Target, the protein with UniProt accession Q10081: MSNLEFVYKYFNSLDVKELYDIYLLRTNVFVVEQKCAYPEVDEIDLKCGHLMLRNANGKLVAYARLIPEQQQTVRIGRVVVDPDERKNGYGRKLMLQALETSKQEFSSSKTFVLSSQEYAQPLYRSVGFKKCSDAYLEDGIPHVEMRLEL

Starting antibody Fv: VH: QVQLVQSGAEVKKPGSSVKVSCKASGYTFTDYWMHWVRQAPGQGLEWIGAIDPSDSYTAYNQKFKGRATITADKSTSTAYMELSSLRSEDTAVYYCARGYEDTAMVPFDYWGQGTLVTVSS VL: QIQLTQSPSSLSASVGDRVTITCSASQSISYMYWYQQKPGKAPKAWIYAASSLQSGVPSRFSGSGSGTDYTLTISSLQPEDFATYYCQQYSSYPLTFGGGTKVEIK

The two are predicted to dock like this:
């Protein structure tokens, strides 16, 4: 899909259809597929940037949120690829764009962090993140912190 | 297409070491982790560890830490697993397997043919 | 570490039967993976992300489940389905496998 389009917006700039598409994708994967019984929609959504990847047909195929934190740090979260669009490399493309967009939108940022289950670690390592913690429980599921320094 | 070709069967004495190779072709070696899994005769599958060939980062099953060494040679697209201080219970078929993760993908999509290691006195 | 308990350890069934294999995890996980292994061969990826079929897997296979309890179902058993099936978790290191379920055709 050479005609991929990235769209980045803060919450207040999202239109209703964009918000619908984001929550449909996130809930279908994190709630329905993974059966994670935790609030998927949270208050962080109101205060962060939303990065969307759309294909040529306008379908939302991947999504991440970019959360500015203290000490020149950006947290990347809710990283998700539409289940029918897997094996197209969209996860890696999304992460590369998340880093570039973060540098543009949060120009003082020098540290990028995320919380990862072990199965996703290879994706994040492919774009430069390294494990920086022992495992911990997040919503009852083991995660590790991963970090990329500029 | 994607192939993982392992070194041949080995017969070893207790206390010695074995080094199994796994040569990859048909894909970019450094884009995927390589895992090692063994299967004792008539038994199930047991994960030994894995390596990210791009920088040689390794993860080990604690059961084997101290005895297992996983390495990768980017120039030959070959991963290695060495197991030291062999015992009779290390007799098993040893497999390499390619891991690929794009947010929920199949973790071991291609496997080598297996290498039988027999440890007997 | 996360322990996976497969049940049954073996079963024998007739062509056309519905077969169900279960896998229970000692704690909640995000995804269960399934492998098919025939005698003398390496395992093959069969079902990923709990319910998605690997390319080339017949539609009579299905996977379901969430949290700690997962199933692999064969809706109408065929002679080529003789194999041992393993479940696997990839949520936490060490990666672990179930003990296997050997399916034999009567």
């Amino acid at each position: 899909m050479s005609n991929l389009e990235f769209v980045y917006k803060y919450f207040n700039s999202l239109d209703v259809k964009e918000l619908y598409d984001i929550y449909l994708l996130r809930t279908n994967v994190f709630v329905v597929e993974q059966k994670c019984a935790y609030p998927e929609v949270d208050e962080i959504d109101l205060k962060c940037g939303h990065l969307m990847l759309r294909n040529a047909n306008g379908k939302l195929v991947a999504y991440a949120r970019l959360i500015p934190e203290q000490q020149q740090t950006v947290r990347i979260g809710r990283v998700v690829v539409d289940p029918d669009e897997r094996k197209n490399g969209y996860g890696r493309k999304l992460m590369l764009q998340a880093l570039e967009t973060s540098k543009q939108e949060f120009s003082s940022s020098k540290t990028f962090v995320l919380s990862s289950q072990e199965y996703a670690q290879p994706l994040y390592r492919s774009v430069g993140f390294k494990k920086c913690s022992d495992a911990y429980l997040e919503d009852g599921i083991p995660h590790v912190e991963m970090r990329l320094e500029l | 297409q994607v192939q993982l070709v392992q070194s041949g069967a080995e017969v070893k004495k207790p206390g010695s070491s074995v080094k199994v190779s796994c040569k990859a072709s048909g894909y970019t070696f450094t884009d995927y982790w390589m895992h090692w899994v063994r299967q004792a005769p008539g038994q199930g599958l047991e994960w030994i560890g894995a390596i990210d060939p791009s920088d040689s980062y390794t993860a080990y099953n604690q059961k084997f830490k101290g005895r297992a060494t996983i390495t990768a040679d980017k120039s030959t697209s070959t991963a290695y697993m060495e197991l030291s201080s062999l015992r009779s219970e290390d007799t098993a078929v040893y497999y390499c397997a390619r891991g690929y993760e794009d947010t929920a993908m199949v973790p071991f999509d291609y496997w080598g043919q297996g290498t039988l290691v027999t440890v007997s006195s | 570490q996360i322990q996976l308990t497969q049940s049954p350890s073996s079963l024998s069934a007739s062509v056309g039967d519905r077969v169900t294999i279960t896998c229970s995890a000692s704690q909640s996980i995000s995804y269960m993976y399934w492998y098919q292994q025939k005698p003398g061969k390496a395992p093959k990826a069969w079902i990923y992300a709990a319910s998605s079929l690997q390319s080339g897997v017949p539609s009579r296979f299905s996977g379901s489940g969430s949290g700690t309890d997962y199933t692999l179902t064969i809706s109408s058993l065929q002679p080529e389905d003789f194999a041992t099936y393993y479940c696997q978790q990839y949520s936490s290191y060490p990666l672990t496998f179930g003990g296997g379920t050997k399916v034999e055709i009567k």

The site spans target helices and neighbouring loops. VH W33, D52, D55 and Y57 gather around target R125, while CDR-H3 reaches target R86, K87, G91, Y119 and P122. VL covers target E33 to K35, Q117 to Y119, and P142. Numbering is sequential along each chain.

All structures and binding outcomes here are computed predictions, and none comes from an assay. Each mutant is compared with the working design, the best so far.

## Mutant 1: VH 33, 106, 107

Swapping VH W to Y at position 33, V to G at 106 and P to G at 107 weakens predicted binding. VH W33 originally lies against target Q121, P122 and R125, but the mutant cannot be placed reliably. VH V106 and P107 make no lasting target contact, so the glycines may hurt by loosening CDR-H3.

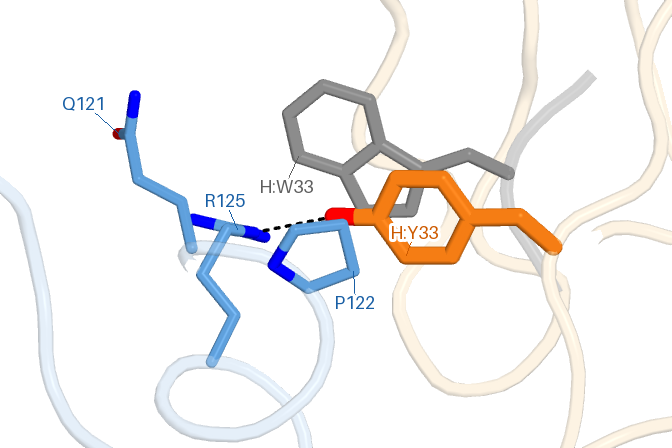
VH W to Y at position 33 beside target Q121, P122 and R125, with the old side chain gray, the new orange and the target blue. Only one of the repeated predictions is pictured each time, with dashes for its possible hydrogen bonds; the text follows the consensus of the predictions, so the two can differ.

## Mutant 2: VH 33, 101, 105

In the working design, VH W to Y at position 33, E to Y at 101 and M to Y at 105 boost predicted binding. VH Y101 rests on target R92, P122, L123 and S126, where glutamate met Y119 and P122, and a ring plausibly suits this partly nonpolar surface. VH Y33 hydrogen-bonds to target R125, and VH Y105 keeps methionine's contact with target K87. All three swaps carry forward, with the credit shared.

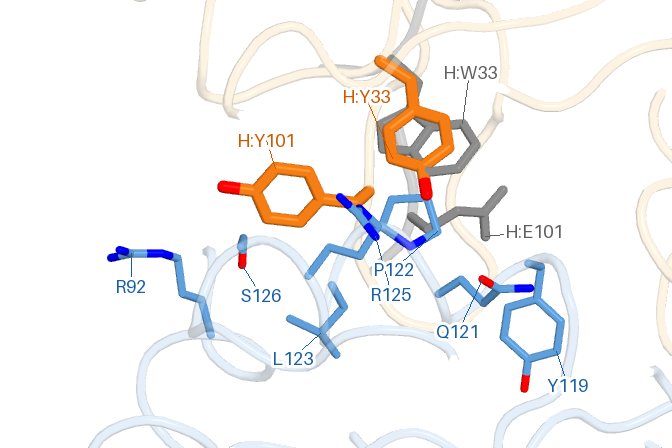
VH E to Y at position 101 and W to Y at 33, near target R92, P122, L123 and R125.

## Mutant 3: VH 101, 103, 104

With VH Y to E at position 101, T to F at 103 and A to G at 104, the antibody is expected to bind about equally well. VH F103 reaches a hydrophobic target patch including V79, V81 and L123, which threonine misses. However, VH E101 loses tyrosine's contacts and VL Y90 lets go of target Y119, so gains and losses may cancel. The working design stands.

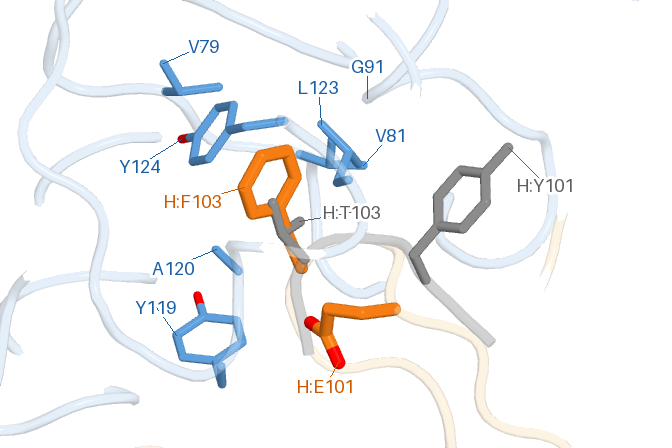
VH T to F at position 103 and Y to E at 101, near target V79, V81, Y119 and L123.

## Mutant 4: VH 101, 104, 105

The computed verdict on VH Y to E at position 101, A to L at 104 and Y to M at 105 is probably a loss in affinity. VH E101 retains only target P122, and VH L104 merely grazes the surface. Target K87 loses its packing against VH 105 and VL Y48, which may add to the cost.

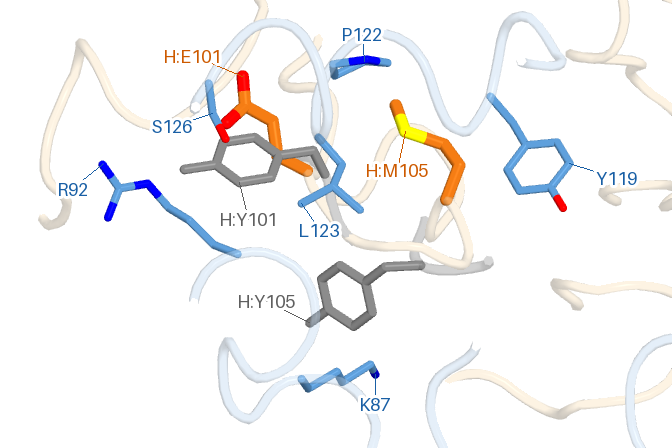
VH Y to E at position 101 and Y to M at 105, near target K87, R92 and P122.

## Mutant 5: VH 102

Swapping VH D to E at position 102 leaves predicted binding much as it is. The longer acid hydrogen-bonds to the backbone of target Y90, G91 and R92, a region aspartate only brushes. Perhaps offsetting this, VH Y33 loses its bond to target R125 and VH Y101 leaves target P122. Aspartate stays.

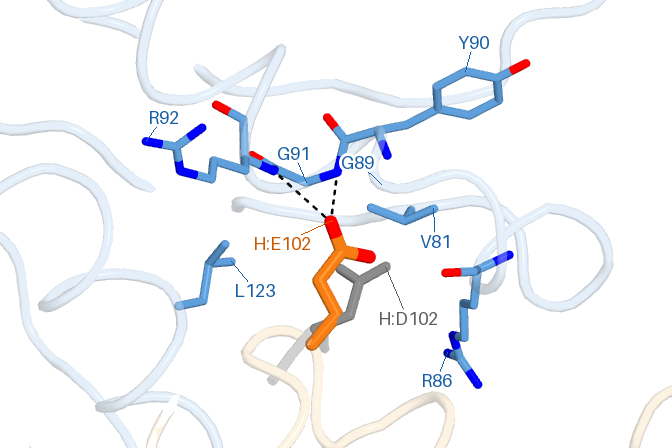
VH D to E at position 102 beside target G89, Y90, G91 and R92.

## Mutant 6: VH 101, 104, 106

Introduced together, VH Y to E at position 101, A to F at 104 and V to G at 106 severely impair predicted binding. No dependable bound arrangement emerges, so contacts cannot explain the loss. Mutant 1 shares the glycine at VH 106, hinting that valine supports the loop's shape, though neither mutant isolates it.

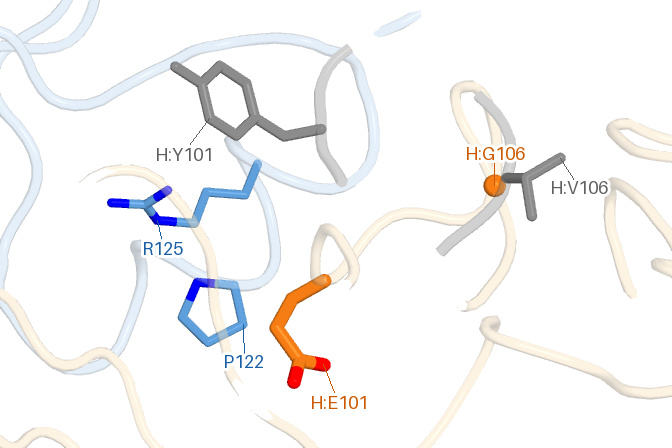
VH Y to E at position 101 and V to G at 106 near target P122 and R125, with the old binder laid onto the new pose.

## Mutant 7: VH 99, 103 and VL 52

Given VH G to E at position 99, VH T to L at 103 and VL S to E at 52, the antibody is expected to bind better. Where threonine only skims target Y119, VH L103 settles against target V79, V81 and L123. VH E99 hardly meets the target and VL E52 has no stable contact, so burying leucine is the likeliest explanation, although it is not tested alone. VH Y100 and D102 also gain contacts with target K87 and G89, respectively. All three swaps are kept.

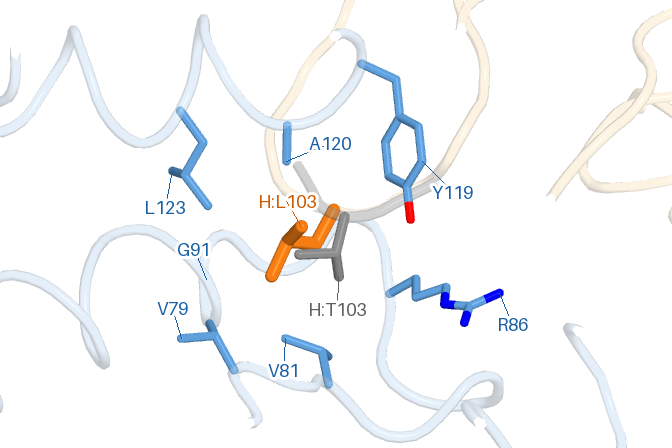
VH T to L at position 103 beside target V79, V81 and L123.

## Mutant 8: VH 104

For VH A to Y at position 104, the prediction is a loss in affinity. Alanine scarcely reaches the target, whereas tyrosine contacts target V29, V80, R86 and Y119 and hydrogen-bonds to the V79 backbone. Yet VH Y100 loses target K87, and VH D102 loses contacts with target Y90 and G91. The ring may fit at its neighbours' expense.

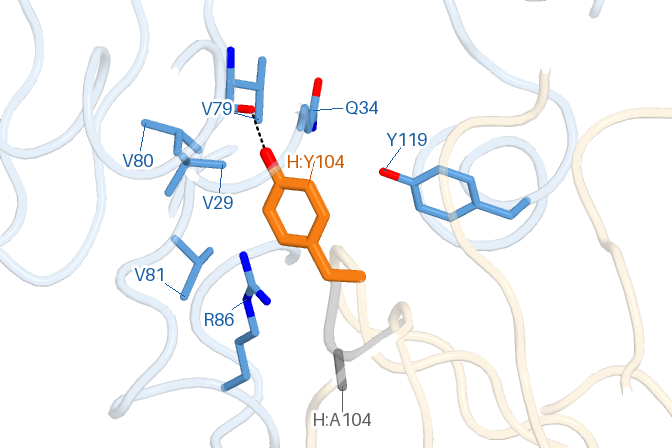
VH A to Y at position 104 among target V29, V79, V80, R86 and Y119.

## Mutant 9: VH 101, 105 and VL 91

Swapping VH Y to E at position 101, VH Y to M at 105 and VL S to T at 91 weakens modelled binding. VH M105 preserves contact with target R86 and Y119, and VL T91 meets target P142. VH E101, however, gives up target L123 and S126, while VH D102 loses backbone bonds to target Y90 and R92. These losses plausibly account for the decline.

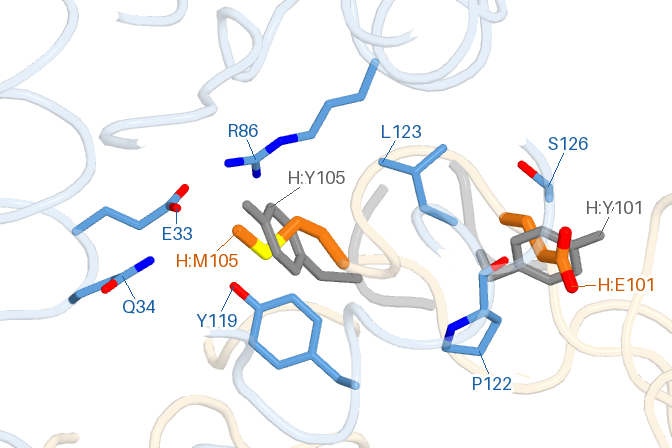
VH Y to M at position 105 and Y to E at 101, near target R86, Y119, P122 and L123.

## Mutant 10: VH 33, 104

Placed in the working design, VH Y to W at position 33 and A to Y at 104 do not appreciably alter predicted binding. VH W33 trades a hydrogen bond to target R125 for packing across Q121, P122 and R125. VH Y104 behaves as in mutant 8, so tryptophan may be offsetting its cost. The pair is not adopted.

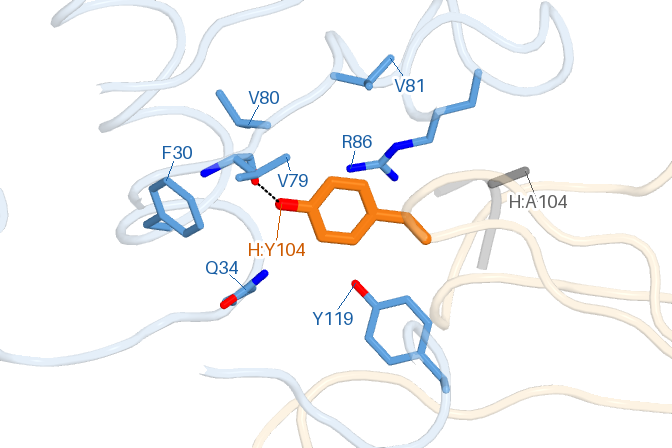
VH A to Y at position 104 near target V79, V80, R86 and Y119.

## Mutant 11: VH 33

If VH Y to W at position 33 is made alone, the antibody is expected to bind better. Tryptophan keeps target P122 and lies against R125 instead of hydrogen-bonding to it, and its broad ring may suit arginine's flat, charged end. VH L103 also gains target V80, and VL Y48 gains target K87. This becomes the working design.

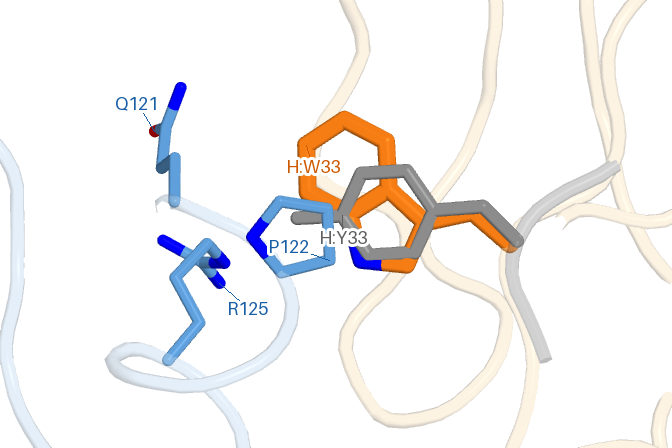
VH Y to W at position 33 beside target Q121, P122 and R125.

## Mutant 12: VH 104 and VL 91

The computed reading of VH A to Y at position 104 with VL S to T at 91 is lower affinity. Tyrosine again adds packing around target V80 while VH Y100 loses target K87. VL T91 forfeits serine's hydrogen bonds to target Q117 and E118, and VL S30 releases target Q34 and Q117, so both chains may contribute.

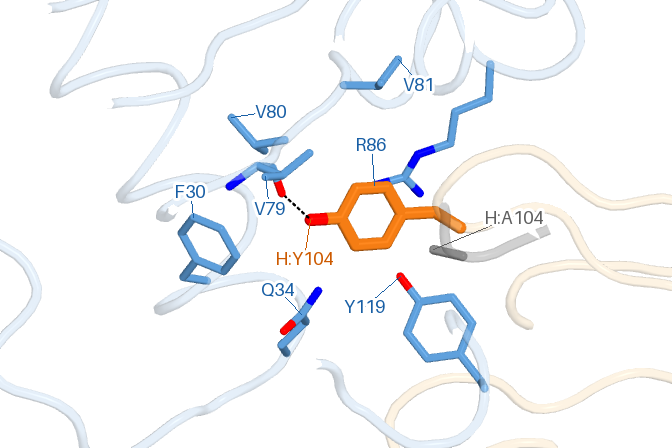
VH A to Y at position 104 near target Q34, V80, V81 and R86.

## Mutant 13: VH 104 and VL 54

Swapping VH A to Y at position 104 and VL Q to E at 54 leaves predicted binding about level. VH Y104 repeats its trade of new packing for VH Y100's hold on target K87. VL 54 only grazes K87 before and after. Charge attraction might compensate, but the contacts do not settle this. Neither swap is kept.

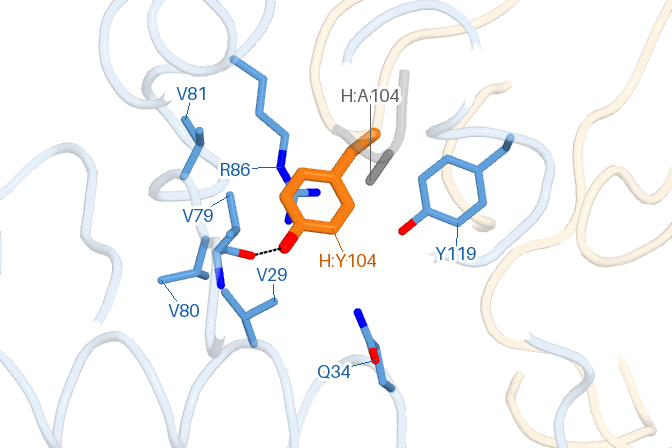
VH A to Y at position 104 beside target V29, V80, V81 and Y119.

## Mutant 14: VL 91

On its own, VL S to T at position 91 makes no real difference to modelled binding. Threonine, with its extra methyl group, contacts target I141 and P142 in place of serine's hydrogen bonds to Q117 and E118. The exchange appears roughly even, and serine stays.

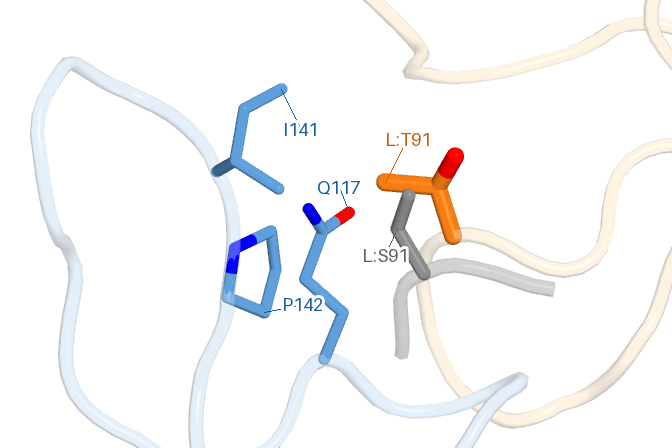
VL S to T at position 91 beside target Q117, I141 and P142.

## Mutant 15: VH 102

With VH D to E at position 102, the antibody is expected to bind worse. Aspartate now hydrogen-bonds to the backbone of target G89 and G91, and glutamate abandons those bonds to lie against target R86. VH L103 also loses target V81. The same swap is neutral in mutant 5, perhaps because aspartate there has little to lose.

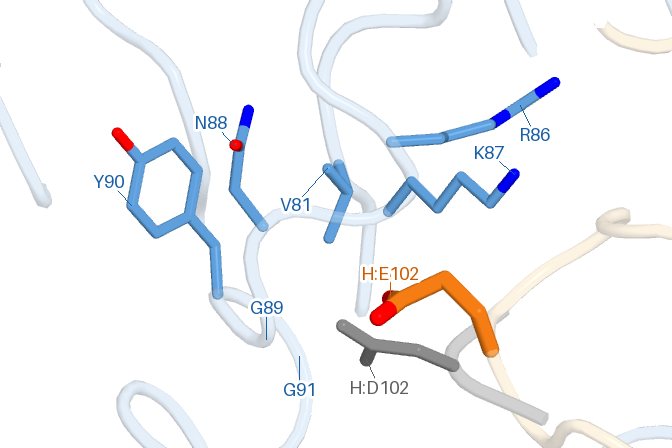
VH D to E at position 102 near target R86, G89 and G91.

## The resulting design

The best design overall is mutant 11: VH: QVQLVQSGAEVKKPGSSVKVSCKASGYTFTDYWMHWVRQAPGQGLEWIGAIDPSDSYTAYNQKFKGRATITADKSTSTAYMELSSLRSEDTAVYYCAREYYDLAYVPFDYWGQGTLVTVSS VL: QIQLTQSPSSLSASVGDRVTITCSASQSISYMYWYQQKPGKAPKAWIYAASELQSGVPSRFSGSGSGTDYTLTISSLQPEDFATYYCQQYSSYPLTFGGGTKVEIK

It carries VH G to E at position 99, E to Y at 101, T to L at 103 and M to Y at 105, plus VL S to E at 52. Its predicted binding is far better than the starting antibody's, with moderate confidence in the modelled interface.

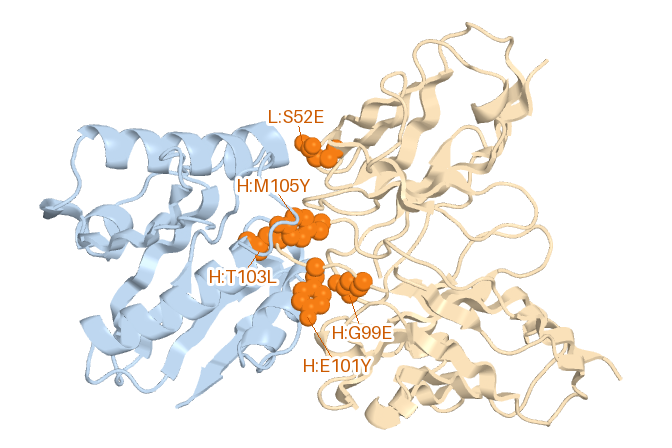
The final complex, with the target pale blue, the binder pale orange and side chains that differ from the start as orange spheres.

## What this target wants

The predictions favor tryptophan at VH 33 against target P122 and R125, with VH D52 and D55 supplying salt bridges to R125. In CDR-H3, they favor a short acid at 102 for the target's G89 and G91 backbone. They also favor a hydrophobic side chain at VH 103 for target V79 to V81 and L123, and tyrosines at VH 101 and 105, though that evidence comes from combined swaps. VL Y31 and Y90, never varied, provide rings and hydrogen bonds around target E33, Q34 and Y119.

The predictions discourage glycine at VH 106, seen only in mutants that lose a reliable pose, and bulk at VH 104, which never comes with an improvement. An added contact appears worthwhile only when it outweighs what neighbouring residues give up.